The target is a DUF190 domain-containing protein.

Target sequence: METAFSITVTLNLKHKKLPYGKFSLGRDKVSSMEIFSMLKGRGGSEHSCSIQMDLTQEITGLPVPIGMIHCSLEELKENVSVISREIFRIAQLEEGEIIPLK

Starting nanobody, numbered sequentially along the chain: QVQLQESGGGLVQPGGSLRLSCAASGFTFSDNNMYWVRQAPEKGLEWVSTIVSHNGKMYYKDSVKGRFTVSRDNAKNTLYLQMNSLKPEDAAQYYCAAVVEIDDKLYFYRGQGTQVTVSS

Predicted starting complex, target first:
Amino acid sequence: METAFSITVTLNLKHKKLPYGKFSLGRDKVSSMEIFSMLKGRGGSEHSCSIQMDLTQEITGLPVPIGMIHCSLEELKENVSVISREIFRIAQLEEGEIIPLK
Amino acid sequence: QVQLQESGGGLVQPGGSLRLSCAASGFTFSDNNMYWVRQAPEKGLEWVSTIVSHNGKMYYKDSVKGRFTVSRDNAKNTLYLQMNSLKPEDAAQYYCAAVVEIDDKLYFYRGQGTQVTVSS
Repeated sequence: METAFSITVTLNLKHKKLPYGKFSLGRDKVSSMEIFSMLKGRGGSEHSCSIQMDLTQEITGLPVPIGMIHCSLEELKENVSVISREIFRIAQLEEGEIIPLK
Repeated sequence: QVQLQESGGGLVQPGGSLRLSCAASGFTFSDNNMYWVRQAPEKGLEWVSTIVSHNGKMYYKDSVKGRFTVSRDNAKNTLYLQMNSLKPEDAAQYYCAAVVEIDDKLYFYRGQGTQVTVSS
């Protein structure tokens, strides 16, 4: 059975949710949770237009949320930088050294 | 041996309530996130709710938020789903589920399910 972790980004508008992006984190739960824990944001209501970032675990094609925060545009910028840096760290890559993953 | 057994399904009228239970064994219940998923006839499996083990946070599919409440009792190894204000679109086979690590591999488990039928 395959299970994988992702961070998904959704824009919460008054009457709809607009998918914005997805970051694949791989199959390691601990490192995925560590990355998500570094992100800035708040738990909260969907009453305002906000940026929602979910930690999801994909189980046989079913995405299941296991963490959820809401953040501002400025926090999103910072969070994307954190996610990118941490993905490279976990893959043991350095800037300028890109090795294709399987 | 991981076992999950749902109960509490039945036939209710629109607007009615049901409380589902899921008895778990064969793994450390308190260490595992637990999930409710459902499947209506001729449809795929659909996520309903998550309760996270390490912080107790609860997440819900938008269409059930405010009407359903997930909870757990770690002393009894039991997961619950309180379903209020039931609608015809909630009719489905309901499963509790977990992802359990055995011998460095992750396995998805769900029970046999319990049927929820909503009709007048």

All structures and binding outcomes here come from computed models of the complex, not from measurements.

## Candidate 1: Y35G+T50N

Binder Y35 hydrogen-bonds to target Q57 and lies against V64 and I66, while binder T50 touches I66 and bonds to the backbone of target P65. Replacing both is predicted to hurt binding badly, and no reliable complex emerges. Losing the ring may leave a gap, though its effect cannot be separated from that of T50N.

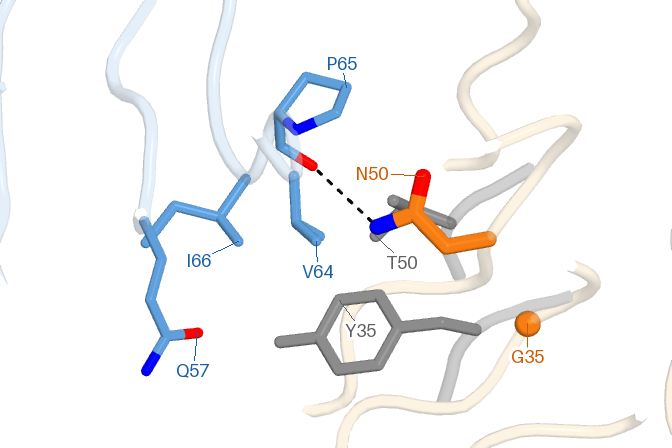
Y35G+T50N, with old side chains in gray, new ones in orange, and target Q57, V64, P65 and I66 in blue. Throughout, dashed lines are the polar contacts of just the one model drawn; a bond that most other predictions lack is treated as absent in the text.

## Candidate 2: V52R+H54L+Y59W+Y107D

Binder V52 meets target I66, and binder Y59 covers target I66, G67 and M68, bonding to the M68 backbone. Binder H54 and Y107 graze target M33 and M1, respectively. With these replacements, the binder is expected to bind far worse. Its placement is uncertain, but charged arginine plausibly suits nonpolar I66 poorly.

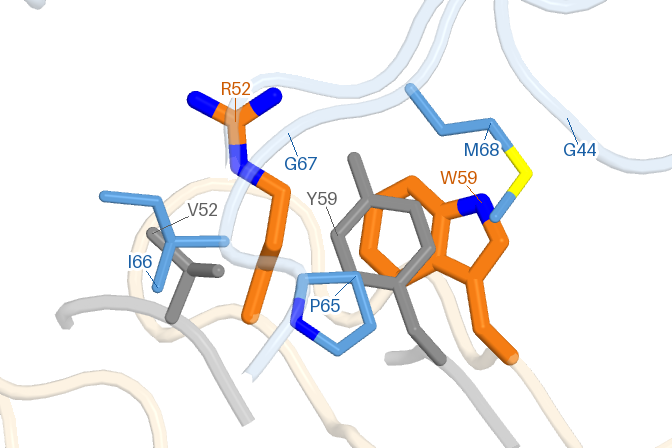
V52R+Y59W near target P65, I66, G67 and M68.

## Candidate 3: T28A+V99I+Y107R+F108L

Consider target I59, touched by binder V99 and F108. F108 also meets target M1, which Y107 grazes, while binder T28 has no steady partner. Predicted affinity is raised, and this candidate becomes the running best.

Binder I99 reaches target Q57 as well as I59, L108 keeps I59, and R107 brushes it. Aliphatic side chains may fit this patch better, though no replacement is isolated. The gain comes despite binder Y35 and Y59 losing their hydrogen bonds and W47 leaving target L62.

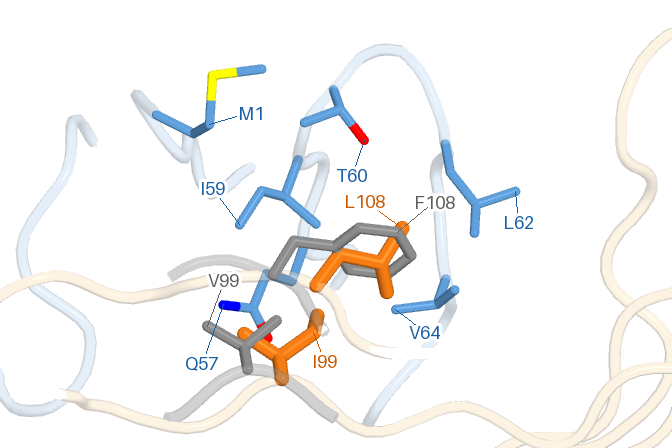
V99I+F108L near target M1, Q57, I59 and L62.

## Candidate 4: Y35L+D104G

Binder Y35 now rests on target V64 and I66, and binder D104 makes no lasting contact. In the model, the pair seems to favor complex formation, and both are carried forward. L35 keeps only V64 and G104 gains no partner, so the contacts do not explain the improvement.

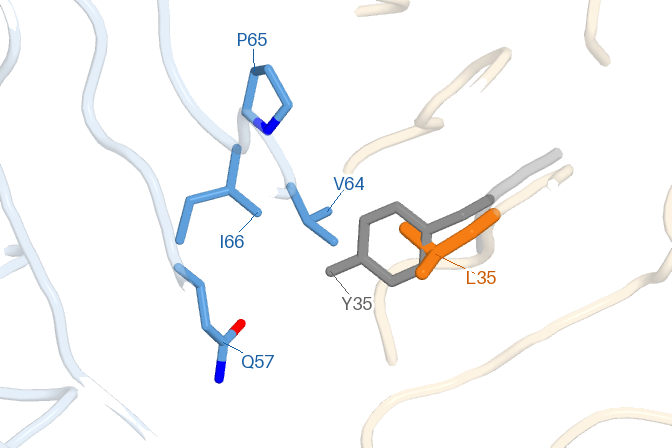
Y35L beside target Q57, V64, P65 and I66.

## Candidate 5: H54M+R107Y

Binder H54 skims target M33, and binder R107 skims target I59. These replacements hurt computed binding. M54 settles against M33, while Y107 lightly touches target M1 and I59, so added contact need not mean a better design.

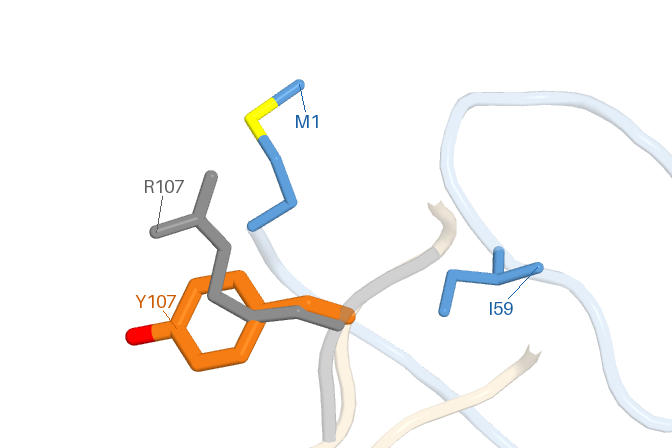
R107Y near target M1 and I59.

## Candidate 6: L35A+H54Q+R107Y+L108V

Binder L35 and L108 sit on target V64 and I59, respectively, while H54 and R107 make only glancing contacts. The binder ends up with much weaker predicted binding. Q54 meets target M33, Y107 grazes target M1 and V108 retains I59, but A35 loses V64. Alanine is probably too short to reach it.

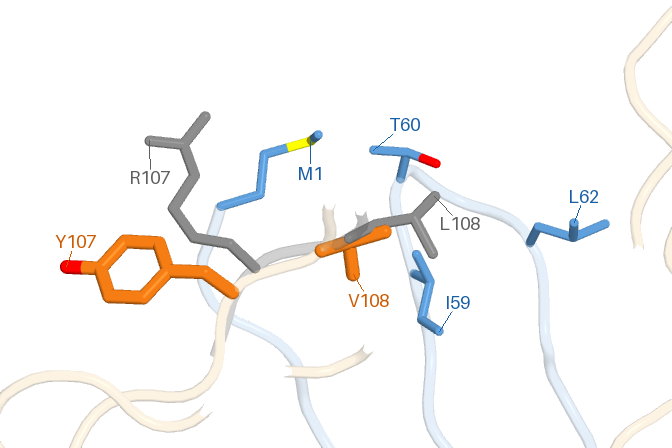
R107Y+L108V near target M1, I59, T60 and L62.

## Candidate 7: K57L+Y59I+I99Q+L106N

In the running best, binder Y59 spans target I66 to M68 and again bonds to the backbone. Binder I99 touches target Q57 and I59, L106 touches target T3, and K57 has no steady partner. Modelled affinity is sharply lowered.

The binder shifts, placing its L57 on target G67 and M68 and its I59 on target P65 to G67. Binder Q99 bonds to Q57 but leaves target I59, and N106 grazes target K29. The new hydrogen bond may not repay the lost nonpolar contact.

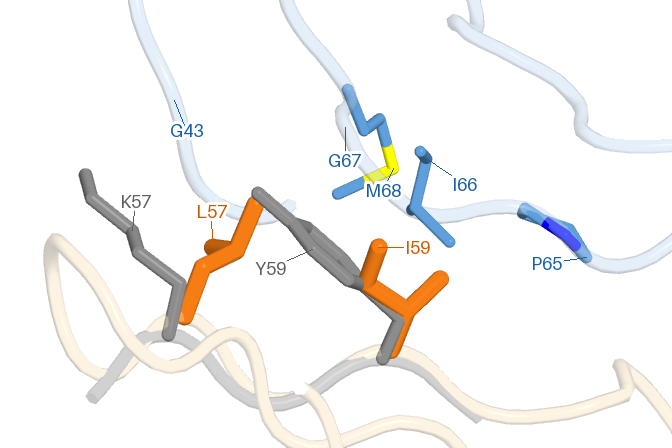
K57L+Y59I along target P65, I66, G67 and M68.

## Candidate 8: V52P+Y59F+L106F+L108N

Binder V52 and Y59 share target I66, while binder L106 and L108 cover target T3 and I59. The prediction strongly disfavors complex formation and gives no dependable arrangement. Proline may distort CDR2, and polar asparagine may suit I59 poorly.

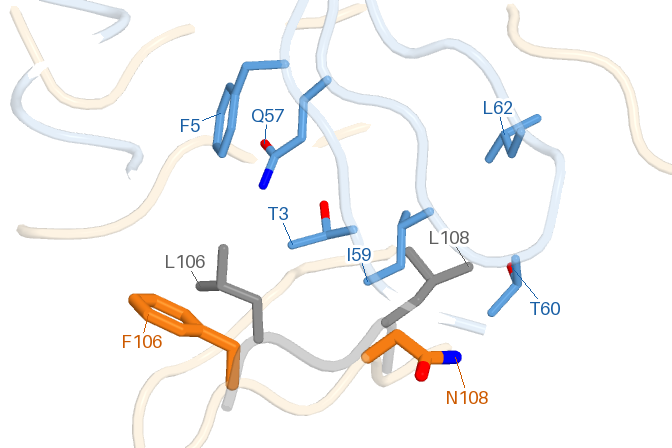
L106F+L108N laid onto the earlier design's pose, near target T3, F5, I59 and L62.

## Candidate 9: N33Q+I99W+R107K+L108R

Binder I99 and L108 press on target I59, which R107 brushes, and binder N33 grazes target I66. The set is predicted to damage binding severely. With no trustworthy complex, crowding by tryptophan and a charge beside I59 are only possible causes.

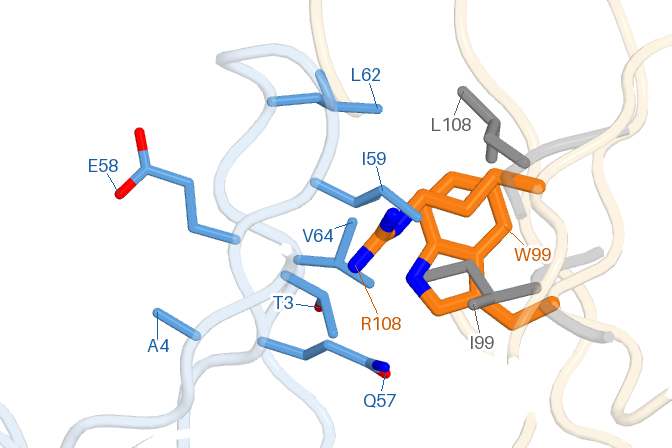
I99W+L108R overlaid on the earlier design's pose, near target Q57, I59, L62 and V64.

## Candidate 10: T50S+Y59P+I99V+L106I

Binder T50 and Y59 bond to the target backbone at P65 and M68. Binder I99 meets target Q57 and I59, and L106 meets target T3. Expected binding ends up far worse, with no settled placement. Proline lacks both the ring and a backbone NH, which could matter along this target strand.

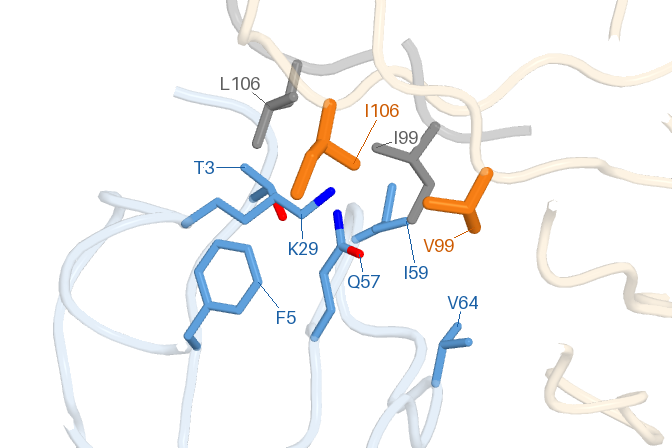
I99V+L106I near target T3, K29, Q57 and I59.

## Candidate 11: N33M+H54I+Y59L+I99N

Consider again binder Y59, on target I66 to M68, and binder I99, on target Q57 and I59, along with the lightly engaged N33 and H54. Computed affinity falls steeply, and the new contacts are uncertain. Losing the ring and making position 99 polar may weaken both patches.

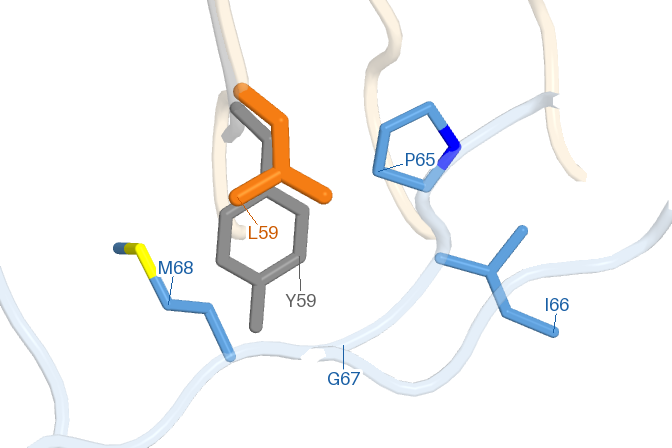
Y59L beside target P65, I66, G67 and M68.

## Candidate 12: T50N+Y59K+R107S+L108H

Binder T50 and Y59 hold the target strand from P65 to M68, while binder L108 and, faintly, R107 touch target I59. These replacements seem to strongly disfavor the modelled complex, leaving its geometry unresolved. More polar side chains at binder 59 and 108 probably suit these surfaces poorly.

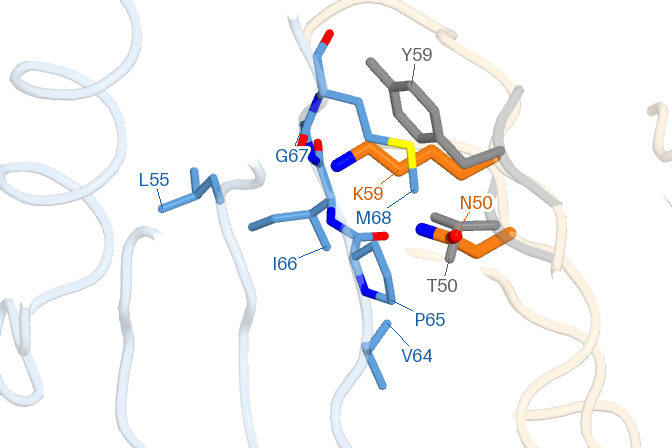
T50N+Y59K placed on the earlier design's pose, along target V64 to M68.

## Candidate 13: Y59K+R107Y

Binder Y59 lies across target I66 to M68, whereas binder R107 only skims target I59. The pair greatly hurts predicted binding, and no convincing complex forms. R107Y accompanies a smaller loss in candidate 5, which casts suspicion on Y59K without isolating it.

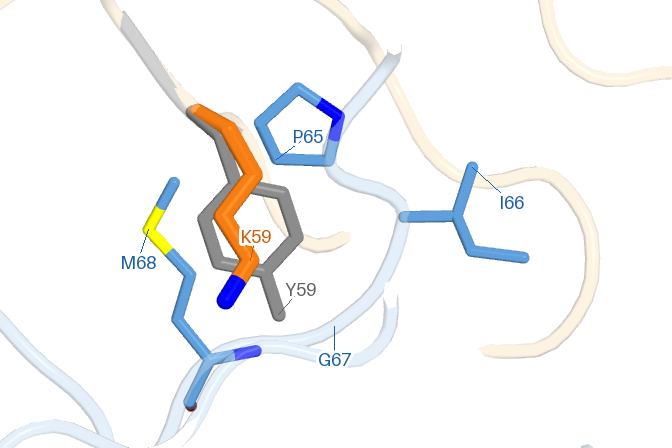
Y59K superimposed on the earlier design's pose, beside target P65 to M68.

## Candidate 14: A28T+L35Y+V52I+H54F

Binder L35 touches target V64, V52 touches target I66, H54 grazes target M33, and A28 has no steady partner. The binder is predicted to bind far worse. Yet Y35 covers V64 and I66, I52 keeps I66, F54 rests on M33, and T28 stays free. These contacts offer no clear explanation.

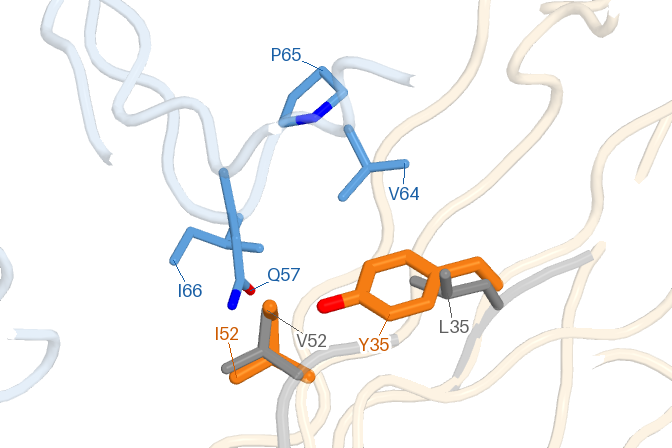
L35Y+V52I near target Q57, V64, P65 and I66.

## Candidate 15: L35Y+V52I+H54S+L106F

Consider the same contacts of binder L35, V52 and H54, plus binder L106 on target T3. Predicted affinity is raised, and all four replacements enter the running best.

Binder Y35 and I52 make the same contacts as in candidate 14, S54 leaves target M33, and F106 spans target T3 and K29. Binder V37 and L108 gain target L62, while Y59 loses target I66. Since candidate 14 shares L35Y+V52I, the difference lies among positions 28, 54 and 106. A small residue at 54 and a longer reach at 106 may let the binder seat better.

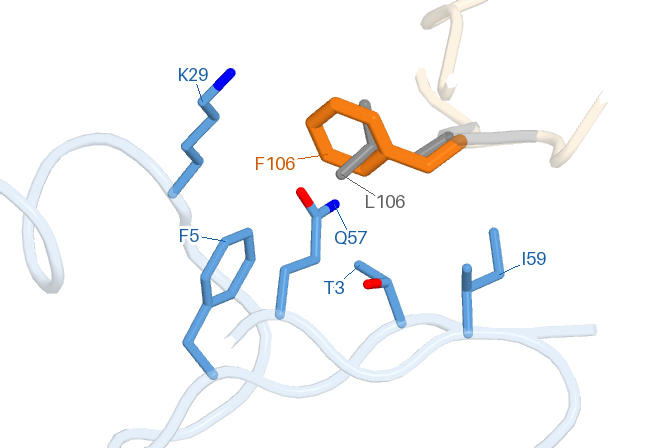
L106F near target T3, F5, K29 and Q57.

## Candidate 16: I102D+K105E+F106D+R107K

Binder F106 lies on target T3 and K29, K105 and R107 brush target E2 and I59, and I102 has no steady partner. In the model, the set seems to leave complex formation about unchanged, so the running best stays.

Binder D106 forms a salt bridge with K29 and a hydrogen bond to target Q57. E105 and K107 touch only lightly, and binder K65 pairs with target E46. These polar gains may offset the loss of the ring and of the V37 and L108 contacts with target L62.

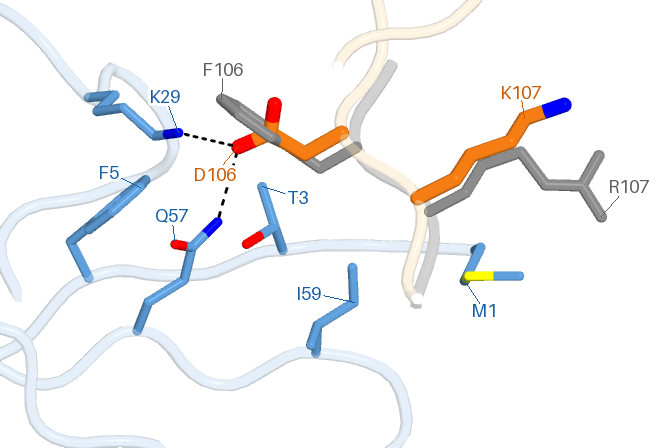
F106D+R107K near target M1, T3, K29, Q57 and I59.

## Candidate 17: Y35W+I52L

Binder Y35 and I52 converge on target I66, with Y35 also on target V64. This pair hurts computed binding badly. W35 and L52 keep those partners, but binder D62 loses its close packing with target K17, and binder F106 leaves target K29. A larger ring or altered branching may disturb the fit elsewhere.

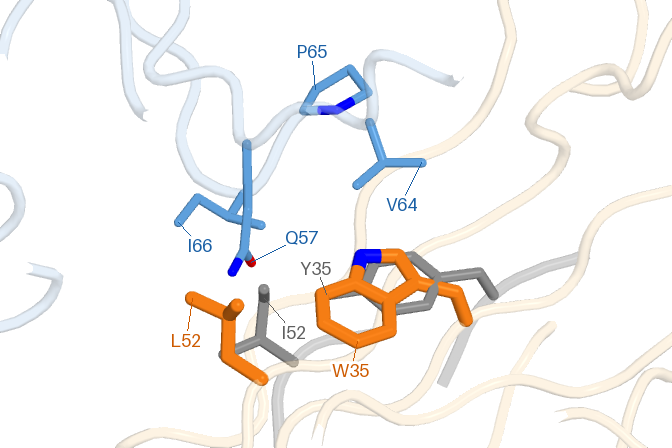
Y35W+I52L near target Q57, V64, P65 and I66.

## What the predictions favor

Candidate 15 is the overall best, with far better predicted binding than the start. It carries T28A+V52I+H54S+V99I+D104G+L106F+Y107R+F108L.

Final sequence: QVQLQESGGGLVQPGGSLRLSCAASGFAFSDNNMYWVRQAPEKGLEWVSTIISSNGKMYYKDSVKGRFTVSRDNAKNTLYLQMNSLKPEDAAQYYCAAIVEIDGKFRLYRGQGTQVTVSS

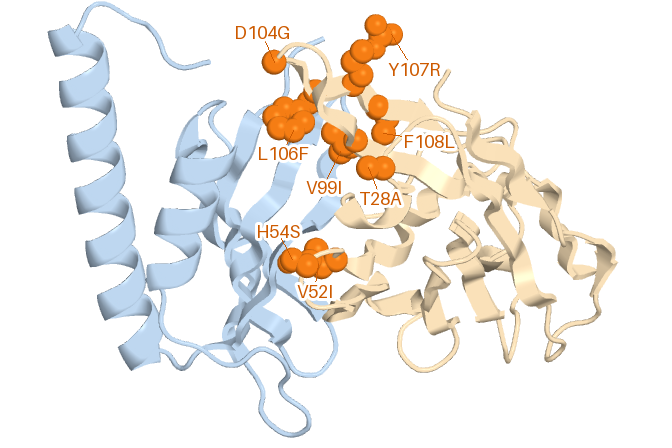
The final complex, with the target pale blue, the binder pale orange, and side chains that differ from the start as orange spheres.

The predictions favor a largely nonpolar binder surface over target Q57 to M68. Medium aliphatic residues, binder I99 and L108, suit target I59, while binder V37, L45 and L108 meet target L62. Binder Y35, W47 and I52 cover target V64 to I66. Tyrosine or leucine can serve at 35, and valine or isoleucine at 52.

The models also favor keeping binder Y59 over target G67 and M68, T50 bonded to the target P65 backbone, and D62 paired with target K17. At binder 106, phenylalanine or aspartate can engage target K29, depending on the accompanying replacements.

Replacing binder T50 or Y59 always accompanies a large predicted loss, as do tiny residues or tryptophan at 35 and polar residues at 99 or 108. Among replacements at 54, only small serine appears in an improved design. These cautions remain inferences, because every candidate changes several positions at once.